Designing a minibinder for nitrilotriacetate monooxygenase component B

The surface our binder covers is a patchwork of helices, strands and loops on nitrilotriacetate monooxygenase component B. It offers exposed phenylalanines, several serines, and positive charge from arginines and a lysine.

The target sequence is: MSAAHAFEPSPDHSRDLRTAFGCFGTGVTVICAQTPDGPVGMTANSFSAISLDPPLVLWAPSSSSKRHAAFVSAEHFCVHILAADQLSMARHFASNGTDFDAFDWYKGPLGAPTLRGCIAEFHCDTDAIHPAGDHSLILGLVRRVVHRANGKNGLLFDQSRFGQFSPTGPADQ

We start from this 65-residue helical binder: MKESDKAKIESLLLLYQTDDPEERFKKLKKLGVSVEAQYEYFKEDKSLKKLFLKVLKKHGIKIKE

All structures and outcomes here are computed, not measured, and real binding may differ. Each design mutates the binder and is compared with the working design, the best one so far.

1. Leu15Asn is expected to improve binding. In the binder's first helix, leucine simply rests against the target's Phe157. Asparagine keeps that contact, reaches the target's Arg18 and hydrogen-bonds to its Ser160. A small amide probably suits this partly polar spot, and we carry it forward.

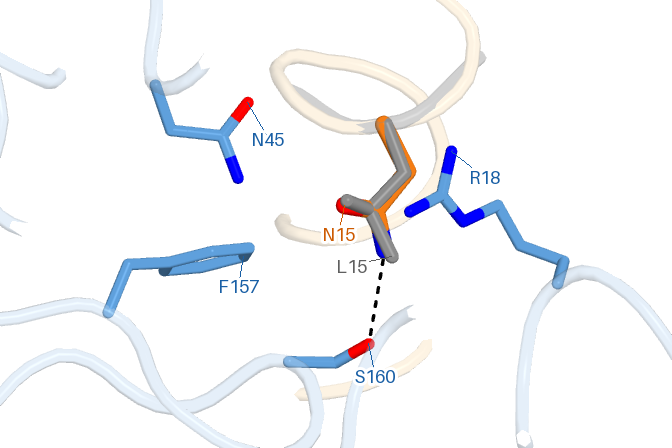
Leu15Asn near target Arg18, Asn45, Phe157 and Ser160, with the old side chain gray, the new one orange and target residues blue. The close-ups each come from a single predicted structure, whose polar contacts are dashed; the text counts only contacts that most of the models share.

2. Provided Asp45Glu is present, the binder's predicted hold on the target loosens. This loop aspartate hydrogen-bonds to the target's His92, whereas the longer glutamate goes to its Ser88 and Arg91. The binder's Leu13 and Leu48 also lose touch with target Ser95. The charge is unchanged, so reach seems to matter. Aspartate stays.

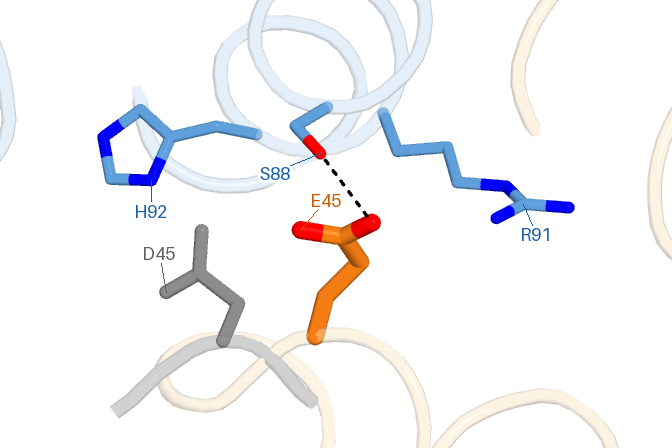
Asp45Glu beside target Ser88, Arg91 and His92.

3. Consider Tyr41Asn. Relative to the working design, predicted affinity is sharply lowered. From the third helix, tyrosine lies against the target's Arg91 and hydrogen-bonds to it. With asparagine, the binder cannot be placed reliably, so we have no new contacts to read. Presumably the short amide cannot replace the ring and its hydroxyl.

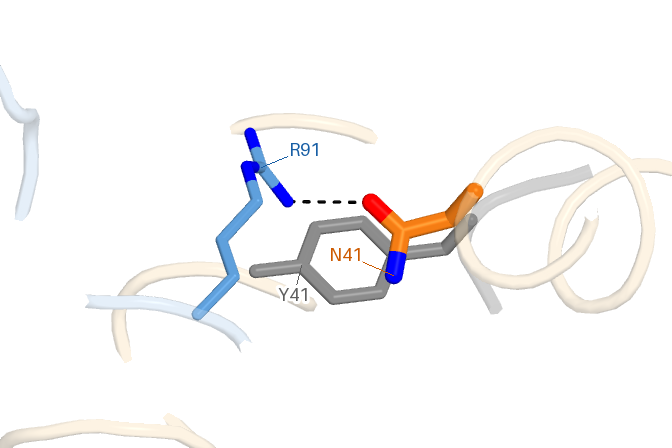
Tyr41Asn with target Arg91.

4. I'd call Leu14Ile, Asn15Tyr and Tyr16His together about neutral for predicted binding. In the first helix, isoleucine keeps leucine's contacts with target Thr43, Asn45, Phe157 and Phe162 but misses Ala44. The new tyrosine spreads to target Gly22 and Asn45 and bonds to the backbone of Ser160, while histidine still meets Arg18. Gains and losses may cancel, and the working design stands.

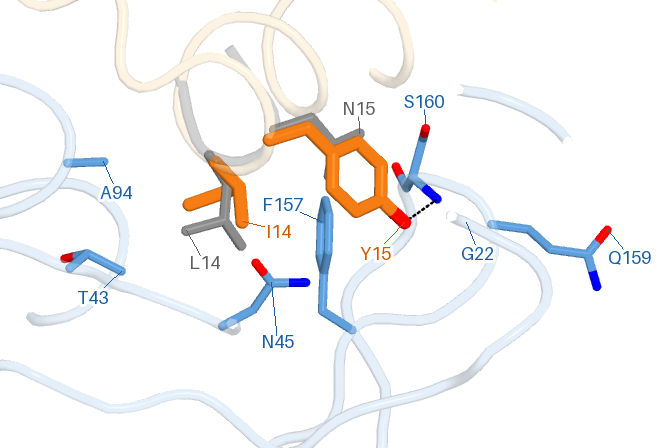
Asn15Tyr and Leu14Ile among target Gly22, Thr43, Asn45, Phe157 and Ser160.

5. In the Leu13Phe variant, predicted recognition of the target is far poorer than in the working design. This first-helix leucine fits against the target's Ala94 and Ser95. Phenylalanine leaves no trustworthy model of the complex. My inference is that a rigid ring is too bulky here, and we keep leucine.

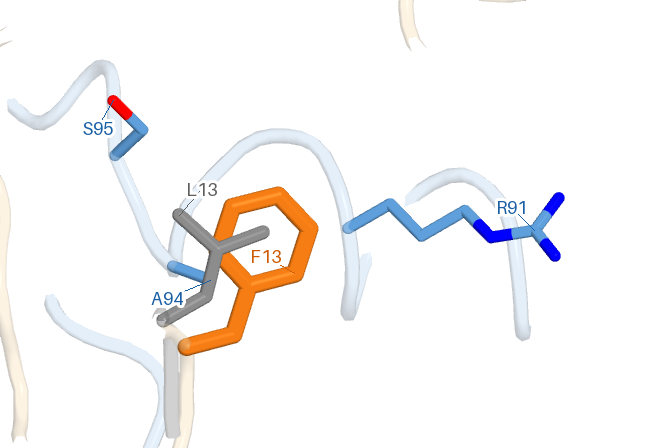
Leu13Phe near target Arg91, Ala94 and Ser95.

6. Bottom line on Asn15Lys: poorer predicted binding. Lysine gives up the hydrogen bond to target Ser160 and the contact with Phe157, and only grazes Arg18, Phe21 and His135. A positive charge near that arginine is probably unwelcome as well. Asparagine remains.

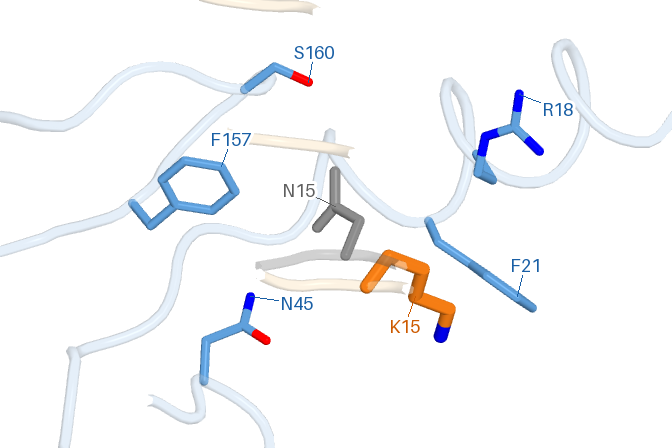
Asn15Lys near target Arg18, Phe21, Phe157 and Ser160.

7. Glu10Arg is expected to weaken binding. This first-helix glutamate forms a salt bridge with the target's Arg91. Arginine keeps contact with target Phe162 and adds Phe157 and the Ser160 backbone, but the bridge disappears, as does the hydrogen bond from binder Tyr41 to Arg91. The position appears to want an acid.

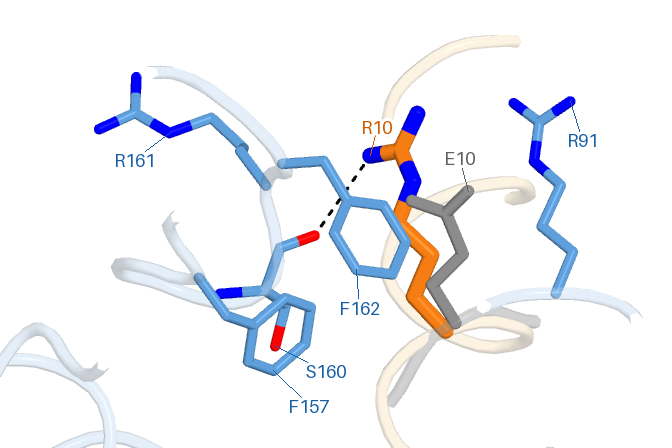
Glu10Arg among target Arg91, Phe157, Ser160 and Phe162.

8. With Glu10Asp, Ser11Asp and Leu13Met present, the predicted hold stays about the same. Along the first helix, Asp10 preserves the bridge to target Arg91, and flexible Met13 still meets Ala94 and Ser95. Asp11 hydrogen-bonds to target Ser160, which serine only brushed, but binder Asn15 loses its own bond there. That looks like an even trade, and none of these is carried forward.

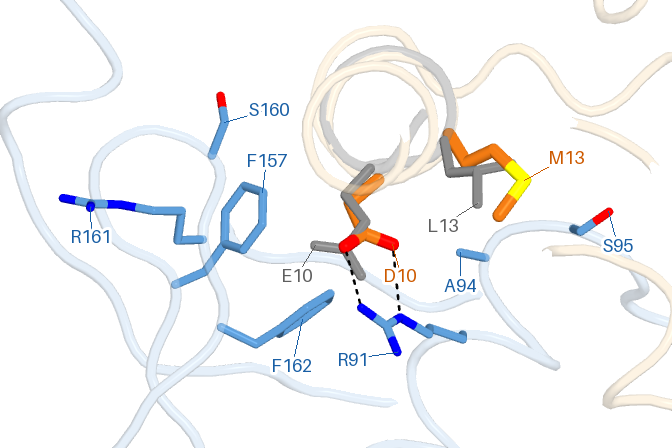
Glu10Asp and Leu13Met near target Arg91, Ala94, Ser95 and Phe162.

9. Consider Leu48Ser. Predicted affinity is greatly raised over the working design. In the fourth helix, leucine presses a greasy side chain against the target's polar Ser95 and Asn96. Serine instead hydrogen-bonds to Ser95, and Arg24 of the binder's second helix now does too. A small hydroxyl plausibly matches this surface better and lets neighbors approach. Ser48 joins the working design.

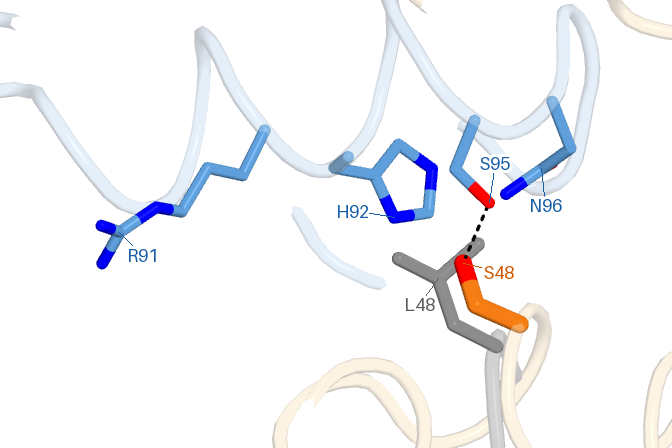
Leu48Ser beside target His92, Ser95 and Asn96.

10. I'd call Lys6Tyr, Leu14Tyr and Asn15Gln together a heavy loser for predicted binding. Tyr6 removes a first-helix charge near target Arg91 but makes little contact. Tyr14 leaves target Ala44 and Asn45 for Arg91 and Ala94, and Gln15 exchanges the bond to Ser160 for one to the Arg18 backbone. Crowding at position 14 is plausible, though we cannot separate the mutations.

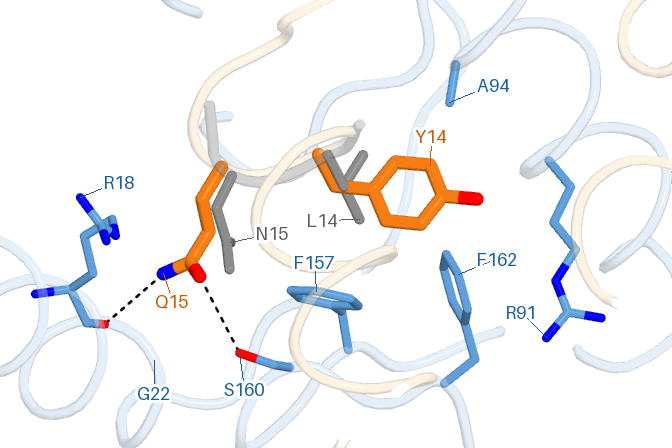
Leu14Tyr and Asn15Gln among target Arg18, Arg91, Ala94, Phe157 and Ser160.

11. In the Gln17Trp variant, predicted recognition is much poorer. Glutamine, in the loop after the first helix, hydrogen-bonds to the backbone of target Ser62. Tryptophan loses that bond and merely skims target Thr43 and Asn45, while binder Asn15 lets go of Arg18 and Ser160. The large ring seems to unsettle the neighboring stretch, so glutamine stays.

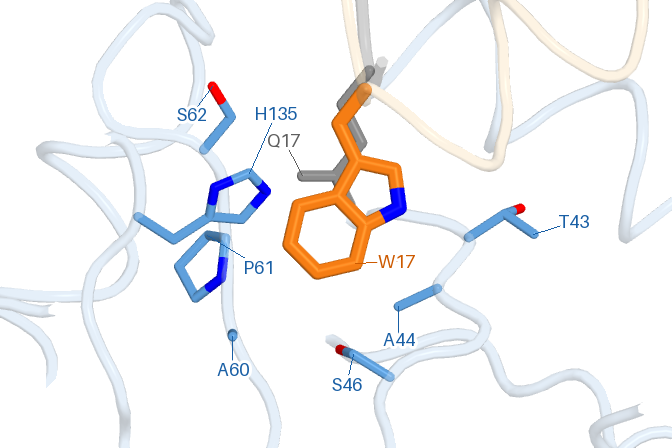
Gln17Trp near target Thr43, Ala44, Pro61 and Ser62.

12. Bottom line on Ala7Glu: predicted binding is essentially unaffected. This first-helix alanine hardly reaches target Ser160. Glutamate contacts target Arg161, but without a salt bridge. The position may be too peripheral to contribute much, and we keep alanine.

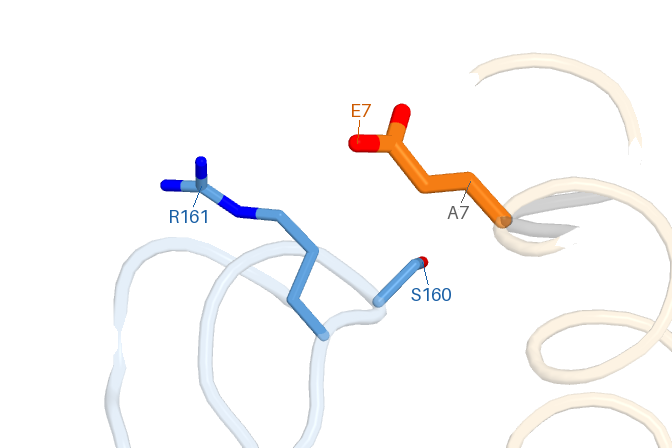
Ala7Glu beside target Ser160 and Arg161.

13. Ser11Ala, Leu14Phe and Tyr16Arg together are expected to weaken binding greatly. Ala11, like serine, makes little contact. Phe14 shifts from target Ala44 and Asn45 toward Ala90, Arg91 and Ala94, and Arg16 puts a positive charge beside Arg18, where tyrosine had rested. Binder Asn15 and Gln17 lose their hydrogen bonds to the target. Bulk, repulsion or both could be responsible.

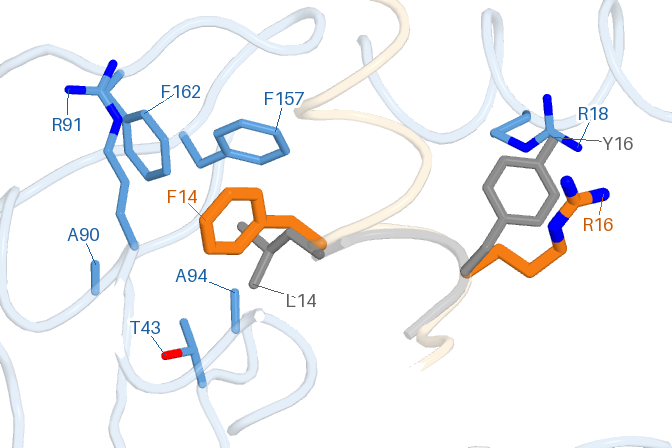
Leu14Phe and Tyr16Arg among target Arg18, Thr43, Arg91, Phe157 and Phe162.

14. Provided Lys6Ile, Glu10Asp and Arg24Gln are all present, the predicted hold tightens. Ile6 removes a like charge near target Arg91, while Asp10 keeps its salt bridge and adds Phe157. Gln24 retains only the backbone bond to target Ser95. Binder Asn15 and Ser48 gain hydrogen bonds to target Asn45 and Asn96, respectively. Shedding positive charge may help, but no mutation earns the credit alone. All three are carried forward.

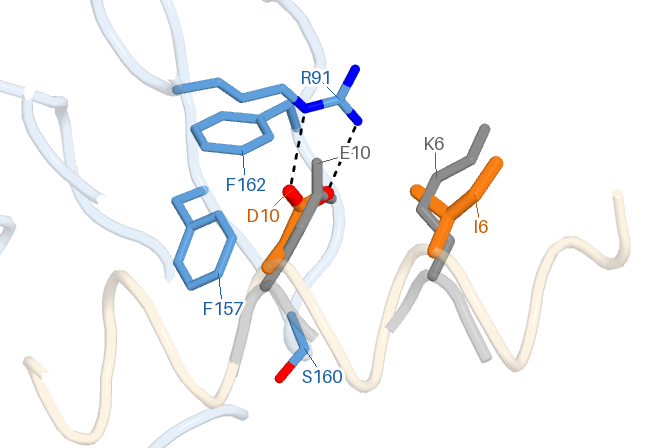
Glu10Asp and Lys6Ile near target Arg91, Phe157 and Phe162.

15. Consider Glu3Asp, Leu13Pro and Asp19Glu. Together they lower predicted affinity steeply. Near the binder's tip, Asp3 loses a faint contact with target Arg161. Pro13 loses target Ser95 and may distort the first helix. In the loop, Glu19 still bonds to target Ser65 but forfeits aspartate's salt bridge to Arg67 and its bond to the Lys66 backbone. Either the proline or the longer acid could explain the drop.

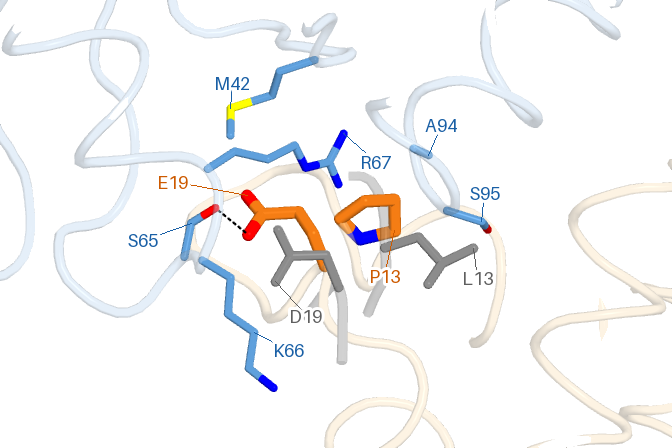
Asp19Glu and Leu13Pro near target Ser65, Lys66, Arg67, Ala94 and Ser95.

16. I'd call Asn15Gln, Gln17Val and Phe42Leu a large combined loss for predicted binding. Gln15 drops the hydrogen bonds to target Asn45 and Ser160. Val17 touches target Met42, but its side chain cannot bond to Ser62. In the third helix, Leu42 loses a marginal contact with target Ser95. I suspect the missing hydrogen bonds, though nothing here isolates them.

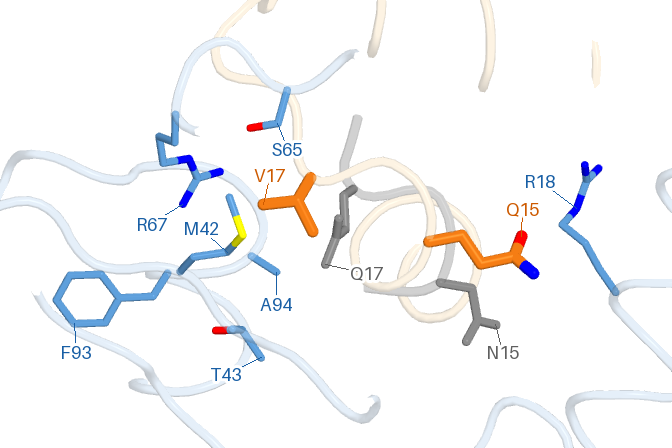
Gln17Val and Asn15Gln near target Arg18, Met42 and Thr43.

17. In the variant with Tyr16Leu, Leu31Ala and Tyr41Trp, predicted recognition is far poorer than in the working design. Leu16 leaves target Arg18, and Ala31, in the second helix, loses a light touch on Arg15. Trp41 still lies against target Arg91 but lacks tyrosine's hydrogen bond. Both tyrosines may matter, although the blame cannot be divided.

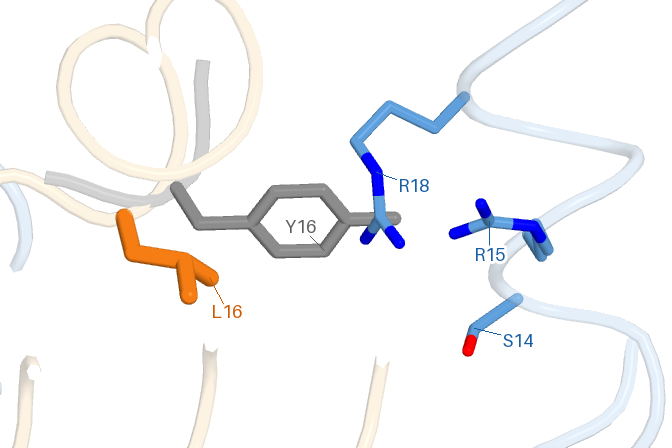
Tyr16Leu near target Ser14, Arg15 and Arg18.

The best design overall is design 14, which carries Lys6Ile, Glu10Asp, Leu15Asn, Arg24Gln and Leu48Ser. It is predicted to bind far better than the start, with a confidently modelled interface.

Its sequence is: MKESDIAKIDSLLLNYQTDDPEEQFKKLKKLGVSVEAQYEYFKEDKSSKKLFLKVLKKHGIKIKE

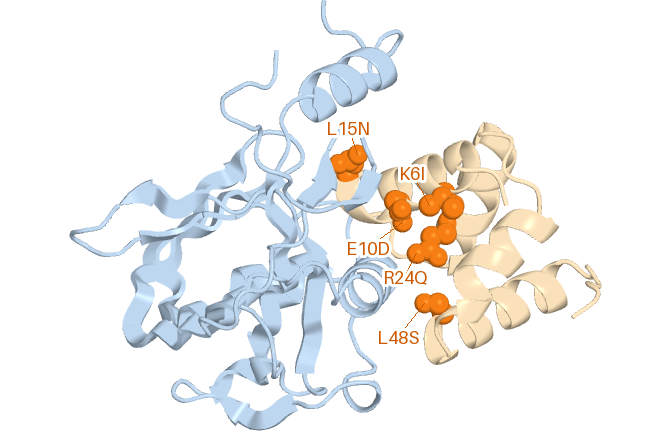
The final complex, with the target pale blue, the binder pale orange and side chains that differ from the start as orange spheres.

So what does this target want? The predictions favor an aliphatic center: binder Leu14 against target Phe157 and Phe162, and Leu13 against Ala94 and Ser95. Around it, they favor polar side chains of the right length: binder Asn15 for target Asn45 and Ser160, Gln17 for Ser62, Asp45 for His92 and, giving the largest single gain, Ser48 for Ser95 and Asn96. The target's Arg91 is best met by an acid at binder position 10 together with Tyr41. Its Lys66 and Arg67 pair with binder Asp20 and Asp19, and its Arg18 with a ring at position 16.

The predictions disfavor positive charge at binder positions 10 and 15, bulky rings at 13 and 17, a longer acid at 45 and asparagine at 41. Aromatics at 14, proline at 13 and glutamate at 19 appear only alongside other mutations, but those designs all fare much worse, so I would avoid them too.